The target is a KH domain-containing protein from Archaea.

Target sequence: MIQYDMQSIGLINVFEKATGAKVKDCFNEGDILVFVVHPKELRKAIERGGEKIHRLMAITKKRIRVIEFNEDIEKFATNLLYPLKPETEFKDGILLIIGKDAQEKGKIFGREKTNFKRVQGIINKYFKVEVKVI

Starting minibinder sequence: DNESDYEDLKFIIQFFFVLTFSDSGGFESPEGLPKFFKKYADELSEFFPDIPKEEIEKLMQEALEEYIKFREERA

A model of the two together, with the target as the first chain:
């Protein structure tokens, strides 16, 4: 269940009004403000290369990331891992992210496993699953 | 173009108010708020040199009124 505080509700309202994109969620991940848009809303949110968002970041100095939600957990994981495109498998409540070699596994994990922790944390906001890299 | 700049400016001002003032009230003193408006309007005019500063200040006042209404509806 998604719970919004007052800041998140206000940020969602302003973002939707300005972009026309429908927002599913808004939250802070460290010092990055994350907007999760509904499926097929990403293009509206970052139209013309994300110029509106880039100007906002330049002026406010706030880091912002826009992510497209997908009800298919494997597609959502792929969106979160972009530009990486590892193979995945989902079965019996376990999402496997399959690195083809040590180099790809290293990129999936990121420095100090920070990318993996980010991906796992975001997935678990919407899906009750175990996430593993193999 | 000018219309795209005005829409971006309005978005940025509205976003900034929500980002900055959503939790604490944000308006701690009467002289703080006028000083804030003057400083922020100066900064915005640097990013939007073709928009008169008086128009930036008008948009800031409108955004403040919208933010206060938003907070009152949620309180």
């Amino acid at each position: 269940m998604i719970q919004y505080d007052m800041q998140s509700i206000g940020l969602i309202n302003v973002f939707e009004k300005a972009t026309g994109a429908k927002v599913k969620d808004c939250f802070n991940e460290g010092d990055i403000l994350v907007f999760v848009v509904h499926p097929k809303e990403l293009r509206k949110a970052i139209e013309r290369g994300g110029e509106k968002i880039h100007r906002l970041m330049a002026i406010t100095k706030k880091r912002i990331r826009v992510i497209e939600f997908n009800e298919d957990i494997e597609k959502f994981a792929t969106n979160l891992l972009y530009p990486l495109k590892p193979e995945t498998e989902f079965k019996d409540g376990i999402l496997l992210i399959i690195g083809k070699d040590a180099q790809e596994k290293g990129k999936i994990f990121g420095r100090e496993k920070t990318n993996f922790k980010r991906v796992q944390g975001i997935i678990n906001k919407y899906f009750k699953v175990e996430v593993k890299v193999i | 173009d000018n219309e795209s700049d005005y829409e971006d400016l309005k978005f940025i001002i509205q976003f900034f108010f929500v980002l900055t003032f959503s939790d604490s009230g944000g308006f701690e003193s009467p002289e703080g708020l006028p000083k804030f408006f003057k400083k922020y309007a100066d900064e915005l005019s640097e990013f939007f040199p073709d928009i008169p500063k008086e128009e930036i200040e008008k948009l800031m006042q409108e955004a403040l009124e919208e933010y206060i209404k938003f907070r009152e509806e949620r309180a």

Every structure and binding outcome here is a computer prediction, not a measurement.

## Step 1: Asp23 and Glu43

If we make p.Asp23Asn and p.Glu43Lys in the binder, do we lose affinity? No, predicted affinity is kept. Neither original residue touches the target consistently, whereas Asn23 hydrogen-bonds to target Gln7 and Lys43 to the backbone of target Ile59. These bonds bring no evident benefit, and the starting design remains the baseline.

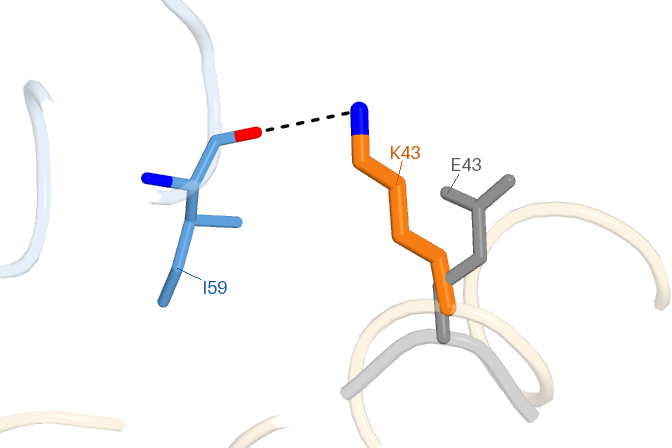
Binder p.Glu43Lys beside target Ile59, with the old side chain gray, the new one orange and the target blue. Each close-up shows one of several predicted models, with close polar atoms joined by dashes; a bond that most other predictions lack is treated as absent in the text.

## Step 2: Leu19 and Phe47

Is p.Leu19Ile with p.Phe47Val likely to strengthen binding? No, it is predicted to weaken it. Binder residue 19 trades contact with target Lys62 and a backbone hydrogen bond to Gln7 for contact with Leu11. The smaller Val47 still meets target Ile59, perhaps covering it less well. Either replacement could be responsible, and neither is kept.

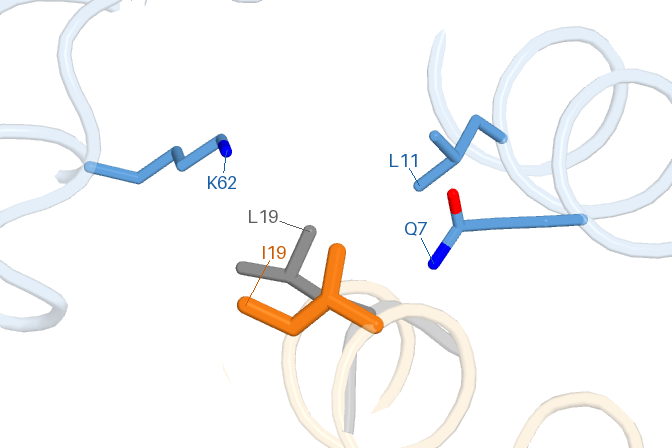
Binder p.Leu19Ile with target Gln7, Leu11 and Lys62.

## Step 3: Asp8 and Lys35

Weaker or stronger: the binder with p.Asp8Glu and p.Lys35Glu? Weaker, by prediction, so the baseline stands. Binder Asp8 forms salt bridges with target Lys52 and Arg55. The longer Glu8 holds only Arg55, which loses its bridge to binder Asp5, so reach may matter as well as charge. Binder residue 35 stays off the interface.

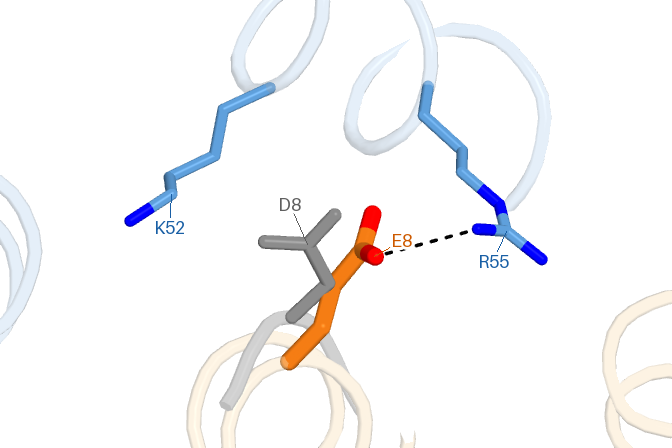
Binder p.Asp8Glu with target Lys52 and Arg55.

## Step 4: Asp5 and Arg74

Could p.Asp5Gly with p.Arg74Met boost binding? No, predicted binding drops sharply, and both are discarded. The complex cannot be modelled reliably. Glycine removes the salt bridge to target Arg55 and may loosen the binder's first helix, while methionine's effect beside target Met6 and Ile9 is unknown.

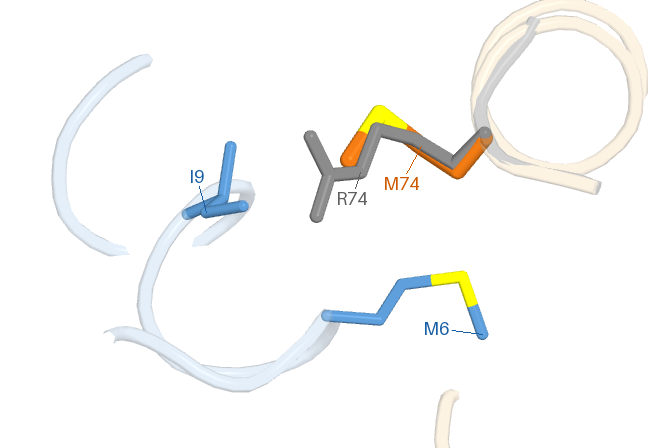
Binder p.Arg74Met with target Met6 and Ile9.

## Step 5: Leu19 and Tyr40

Compared with the baseline, does the version with p.Leu19Ile and p.Tyr40Arg bind better? Yes, predicted binding improves, making this the new baseline. Ile19 only grazes target Gln7 and Leu11, and Arg40 gives up tyrosine's faint contact with target Ile59.

The gain may come from repacking nearby: binder Phe15 shifts from target Val14 and Phe35 toward Thr60 and Lys62, and binder Phe16 reaches target Ile59. Since Ile19 also appears in the design predicted to be weaker in step 2, its partner replacement seems to matter.

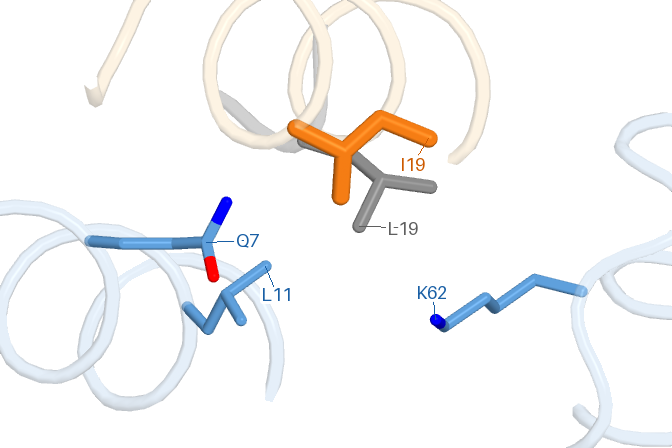
Binder p.Leu19Ile with target Gln7, Leu11 and Lys62.

## Step 6: Asp5 and Phe16

If we make p.Asp5Asn and p.Phe16Ile, do we lose affinity? No, computed affinity stays about level, and the baseline is unchanged. Asn5 replaces the salt bridge to target Arg55 with a hydrogen bond, while Ile16 keeps target Thr60 but loses Ile59. A new hydrogen bond from binder Ser4 to target Arg48 may compensate.

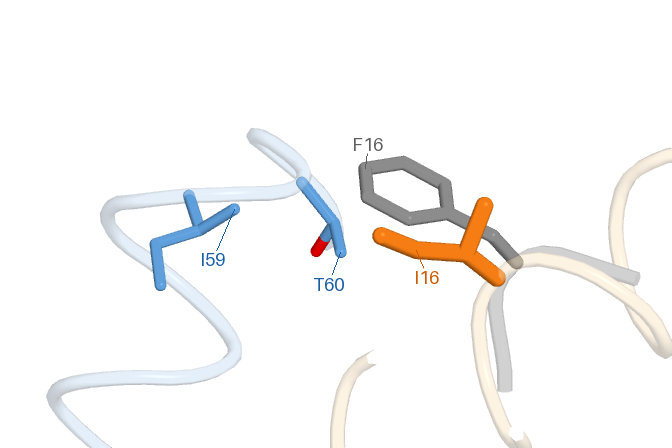
Binder p.Phe16Ile with target Ile59 and Thr60.

## Step 7: Val18 and Phe70

Is p.Val18Leu with p.Phe70Tyr likely to strengthen binding? No, it is expected to weaken it greatly, so neither is kept. Binder Val18 and Phe70 both lie against target Gly10, where the absent side chain allows a close approach. Leu18 extends to target Val14, while Tyr70 hydrogen-bonds to the target backbone but loses Ile9. Extra bulk may spoil a snug fit.

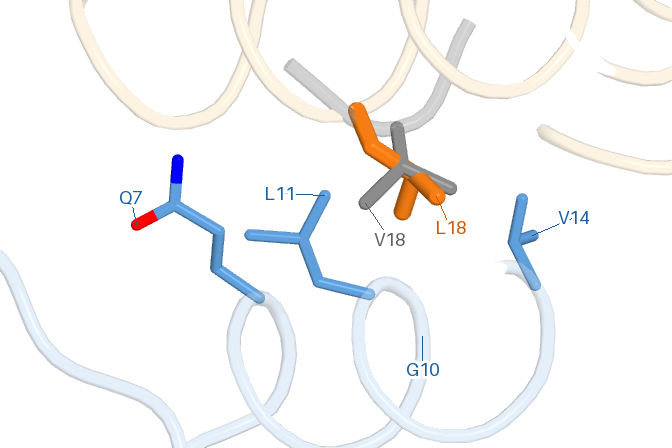
Binder p.Val18Leu with target Gln7, Gly10, Leu11 and Val14.

## Step 8: Asp8 and Phe48

Weaker or stronger: the binder with p.Asp8Val and p.Phe48Trp? Much weaker in the model, and the pair is dropped. Val8 touches target Arg55 but cannot form salt bridges with it or Lys52. In a binder loop, Trp48 retains target Arg55 and Ile59. Lost charge pairing is a plausible cause, though the larger ring may contribute.

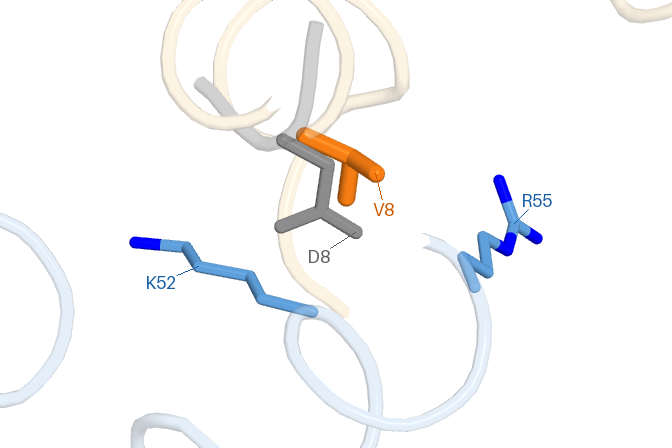
Binder p.Asp8Val with target Lys52 and Arg55.

## Step 9: Asp8 and Phe48 again

Could p.Asp8Tyr with p.Phe48Ile boost binding? No, predicted binding is severely reduced, and the baseline holds. No dependable arrangement of the complex emerges. Tyrosine lacks the charge that suits target Lys52 and Arg55, and isoleucine removes the ring lying against target Arg55 and Ile59, so both could hurt.

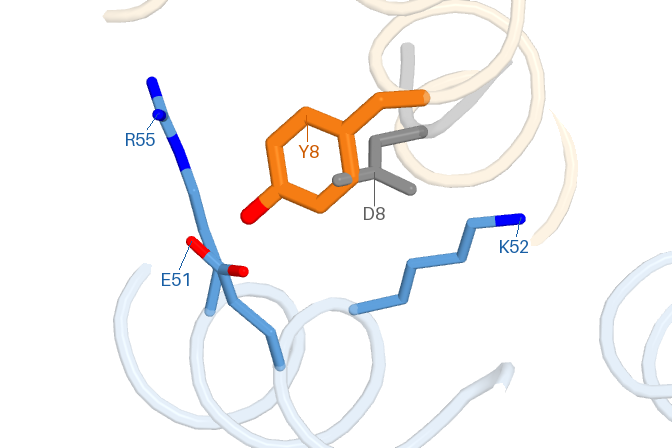
Binder p.Asp8Tyr with target Glu51, Lys52 and Arg55.

## Step 10: Asp5 and Gln14

Does the version with p.Asp5Gln and p.Gln14Trp improve on the baseline? No, predicted binding declines steeply, and it is set aside. The binder's placement is too uncertain to read contacts. Gln5 gives up the charge facing target Arg55, and tryptophan may be too large beside target Val14.

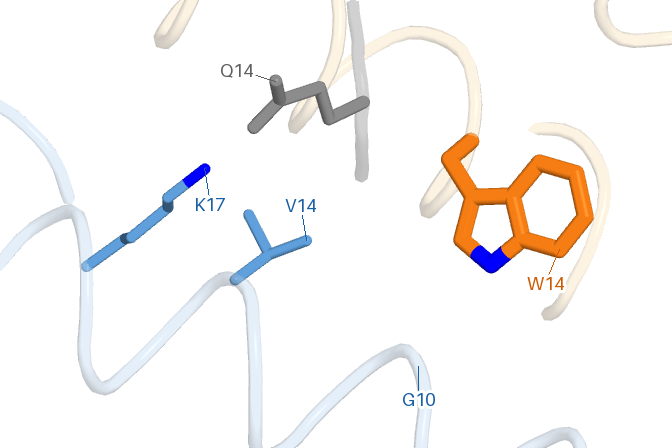
Binder p.Gln14Trp with target Gly10, Val14 and Lys17.

## Step 11: Gln14 and Leu44

If we make p.Gln14Asn and p.Leu44Arg, do we lose affinity? Yes, predicted affinity falls a long way, so neither stays. Asn14 still meets target Val14, and Arg44 presses on target Ile59, which leucine only brushed. Binder Phe15 slips from target Thr60 and Lys62 back toward Val14 and Phe35. A charge beside this hydrophobic patch may disturb its packing.

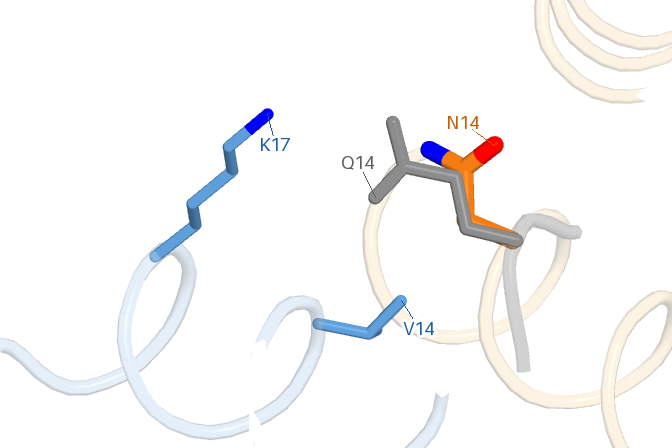
Binder p.Gln14Asn with target Val14 and Lys17.

## Step 12: Ile19 and Phe47

Is p.Ile19Phe with p.Phe47Ile likely to strengthen binding? No, much weaker binding is expected, and both are dropped. Phe19 contacts target Lys62 as binder Phe15 loses it. Ile47 keeps target Ile59, but binder Phe48 no longer reaches it. As in step 2, removing the ring at 47 may hurt, although both steps also alter residue 19.

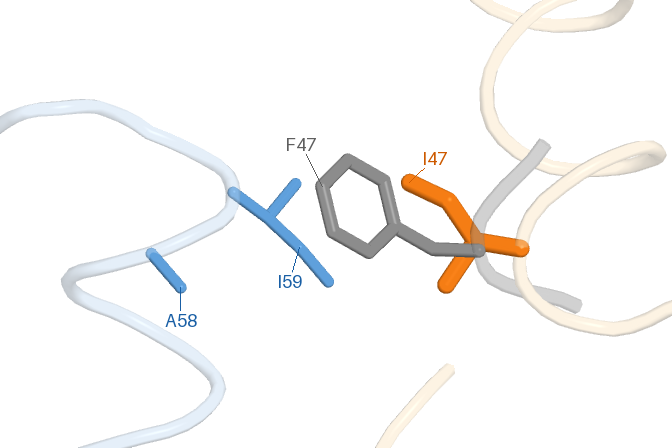
Binder p.Phe47Ile with target Ala58 and Ile59.

## Step 13: Phe11 and Val18

Weaker or stronger: the binder with p.Phe11Leu and p.Val18Ala? Far weaker, as computed, so the baseline stays. Binder Phe11 spans target Val14, Ala18, Lys52 and Leu56, whereas Leu11 reaches only target Lys17 and Ala18. Binder Ala18 keeps target Leu11 but loses Gln7 and Gly10. Both smaller side chains probably leave space unfilled.

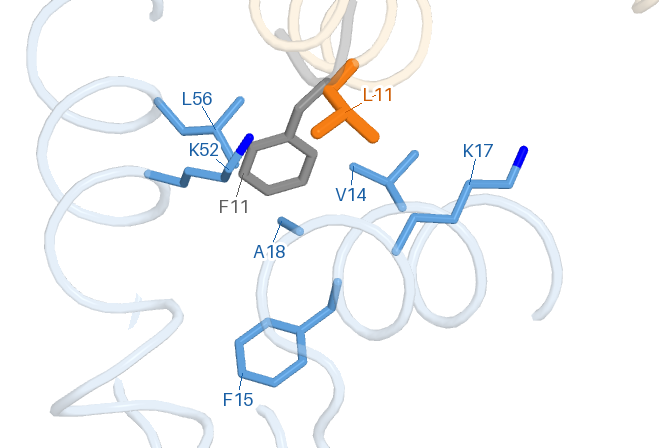
Binder p.Phe11Leu with target Val14, Phe15, Lys17, Ala18, Lys52 and Leu56.

## Step 14: Val18 and Phe70

Could p.Val18Gln with p.Phe70His boost binding? No, modelled binding falls heavily, and neither is retained. Gln18 sets a polar amide against target Gly10 and Leu11, while His70 loses phenylalanine's hold on target Met6, Ile9 and Gly10. This surface seems to prefer nonpolar partners, despite a new salt bridge from binder Glu7 to target Lys52 elsewhere.

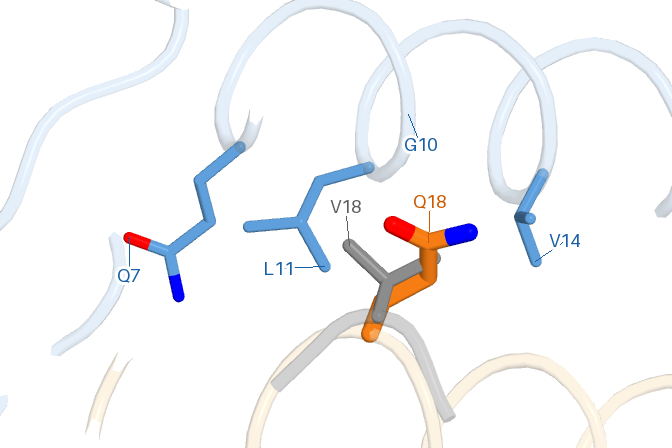
Binder p.Val18Gln with target Gln7, Gly10, Leu11 and Val14.

## Step 15: Phe15 and Val18

Against the baseline, is binding improved by p.Phe15Tyr with p.Val18Gln? No, predicted binding declines greatly, and the pair is rejected. The model finds no trustworthy binding position. Binder Phe15 normally nestles among target Leu11, Leu33, Leu56 and Ile64, where burying a hydroxyl could be costly. However, Gln18 also features in the previous loss and might suffice alone.

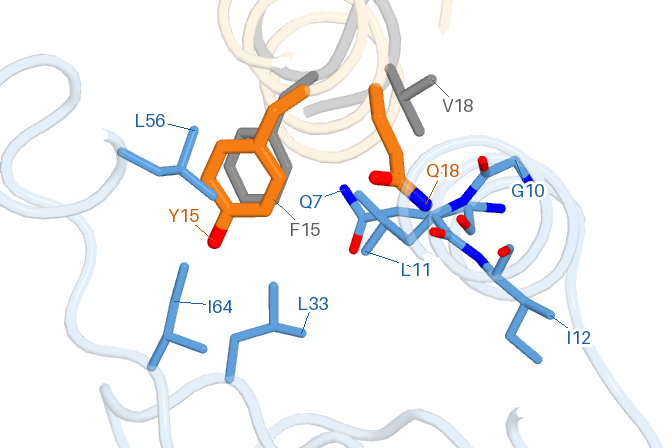
Binder p.Phe15Tyr and p.Val18Gln laid onto the baseline's pose, with target Gln7, Gly10, Leu11, Leu33, Leu56 and Ile64.

## Step 16: Asp23 and Arg74

If we make p.Asp23Asn and p.Arg74Tyr, do we lose affinity? No, we gain a great deal of predicted affinity, and both join the baseline. Unlike aspartate, Asn23 in the binder's loop rests on target Gln7 and hydrogen-bonds to target Asp5, which a negative charge would tend to repel.

On the third helix, Tyr74 preserves contact with target Met6 and Ile9, adds target Asp5 and hydrogen-bonds to the Met6 backbone. Asn23 brings no gain in step 1, which hints at a role for Tyr74, but neither is tested alone.

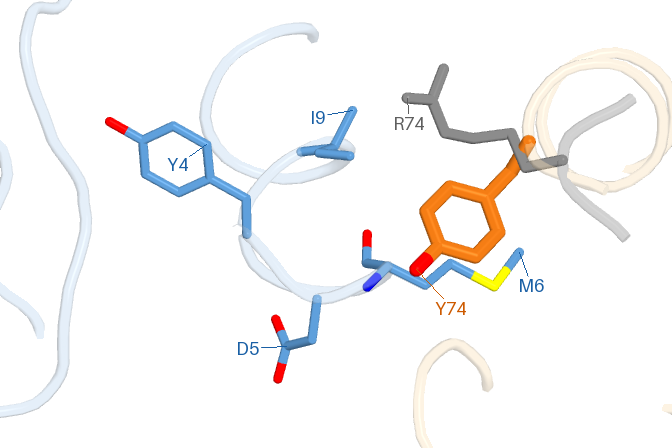
Binder p.Arg74Tyr with target Tyr4, Asp5, Met6 and Ile9.

## Step 17: Asp8 and Phe48 revisited

Is p.Asp8Lys with p.Phe48Tyr likely to strengthen binding? No, it is predicted to weaken it drastically, and neither is adopted. With no reliable complex to inspect, repulsion between Lys8 and target Lys52 and Arg55 is a reasonable guess. Tyr48 also brings a hydroxyl toward hydrophobic target Ile59.

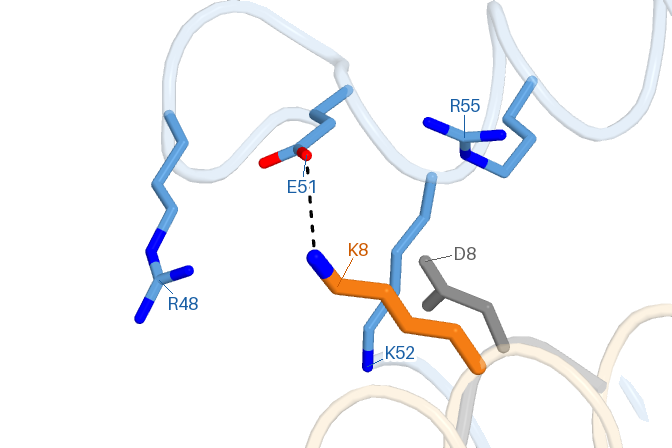
Binder p.Asp8Lys with target Arg48, Glu51, Lys52 and Arg55.

## What does this target want from a binder?

The best design carries p.Leu19Ile, p.Asp23Asn, p.Tyr40Arg and p.Arg74Tyr. It is predicted to bind far better than the start, with a confidently modelled interface.

Final sequence: DNESDYEDLKFIIQFFFVITFSNSGGFESPEGLPKFFKKRADELSEFFPDIPKEEIEKLMQEALEEYIKFREEYA

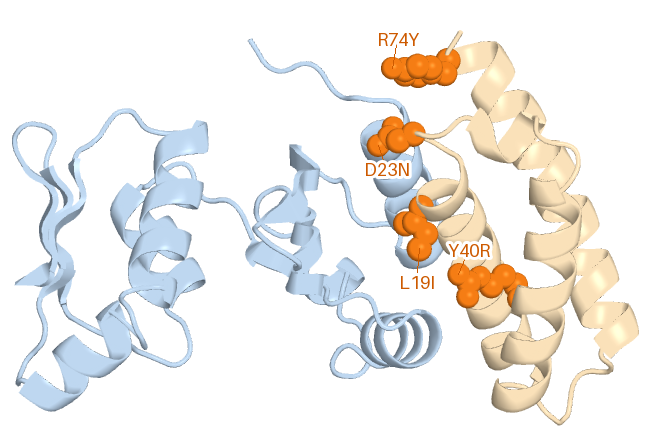
The final complex, with the target pale blue, the binder pale orange and the replaced side chains as orange spheres.

The predictions favor a hydrophobic face on the binder's first helix: phenylalanines at 11 and 15 around target Leu56, and a compact valine at 18 against target Gly10. Binder Phe47 and Phe48 cover target Ile59, and binder Phe70 covers target Met6 and Ile9.

Around this core, they favor aspartate at binder position 8 for target Lys52 and Arg55, aspartate or possibly asparagine at 5, and glutamine at 14. Binder Asn23 and Tyr74 together extend the interface around target Asp5 and Met6.

The predictions discourage removing the charge at 8, adding polarity at 15, 18, 44 or 70, resizing Val18, and shrinking the rings at 11 or 47. Because every step pairs replacements, these single-position preferences remain inferences.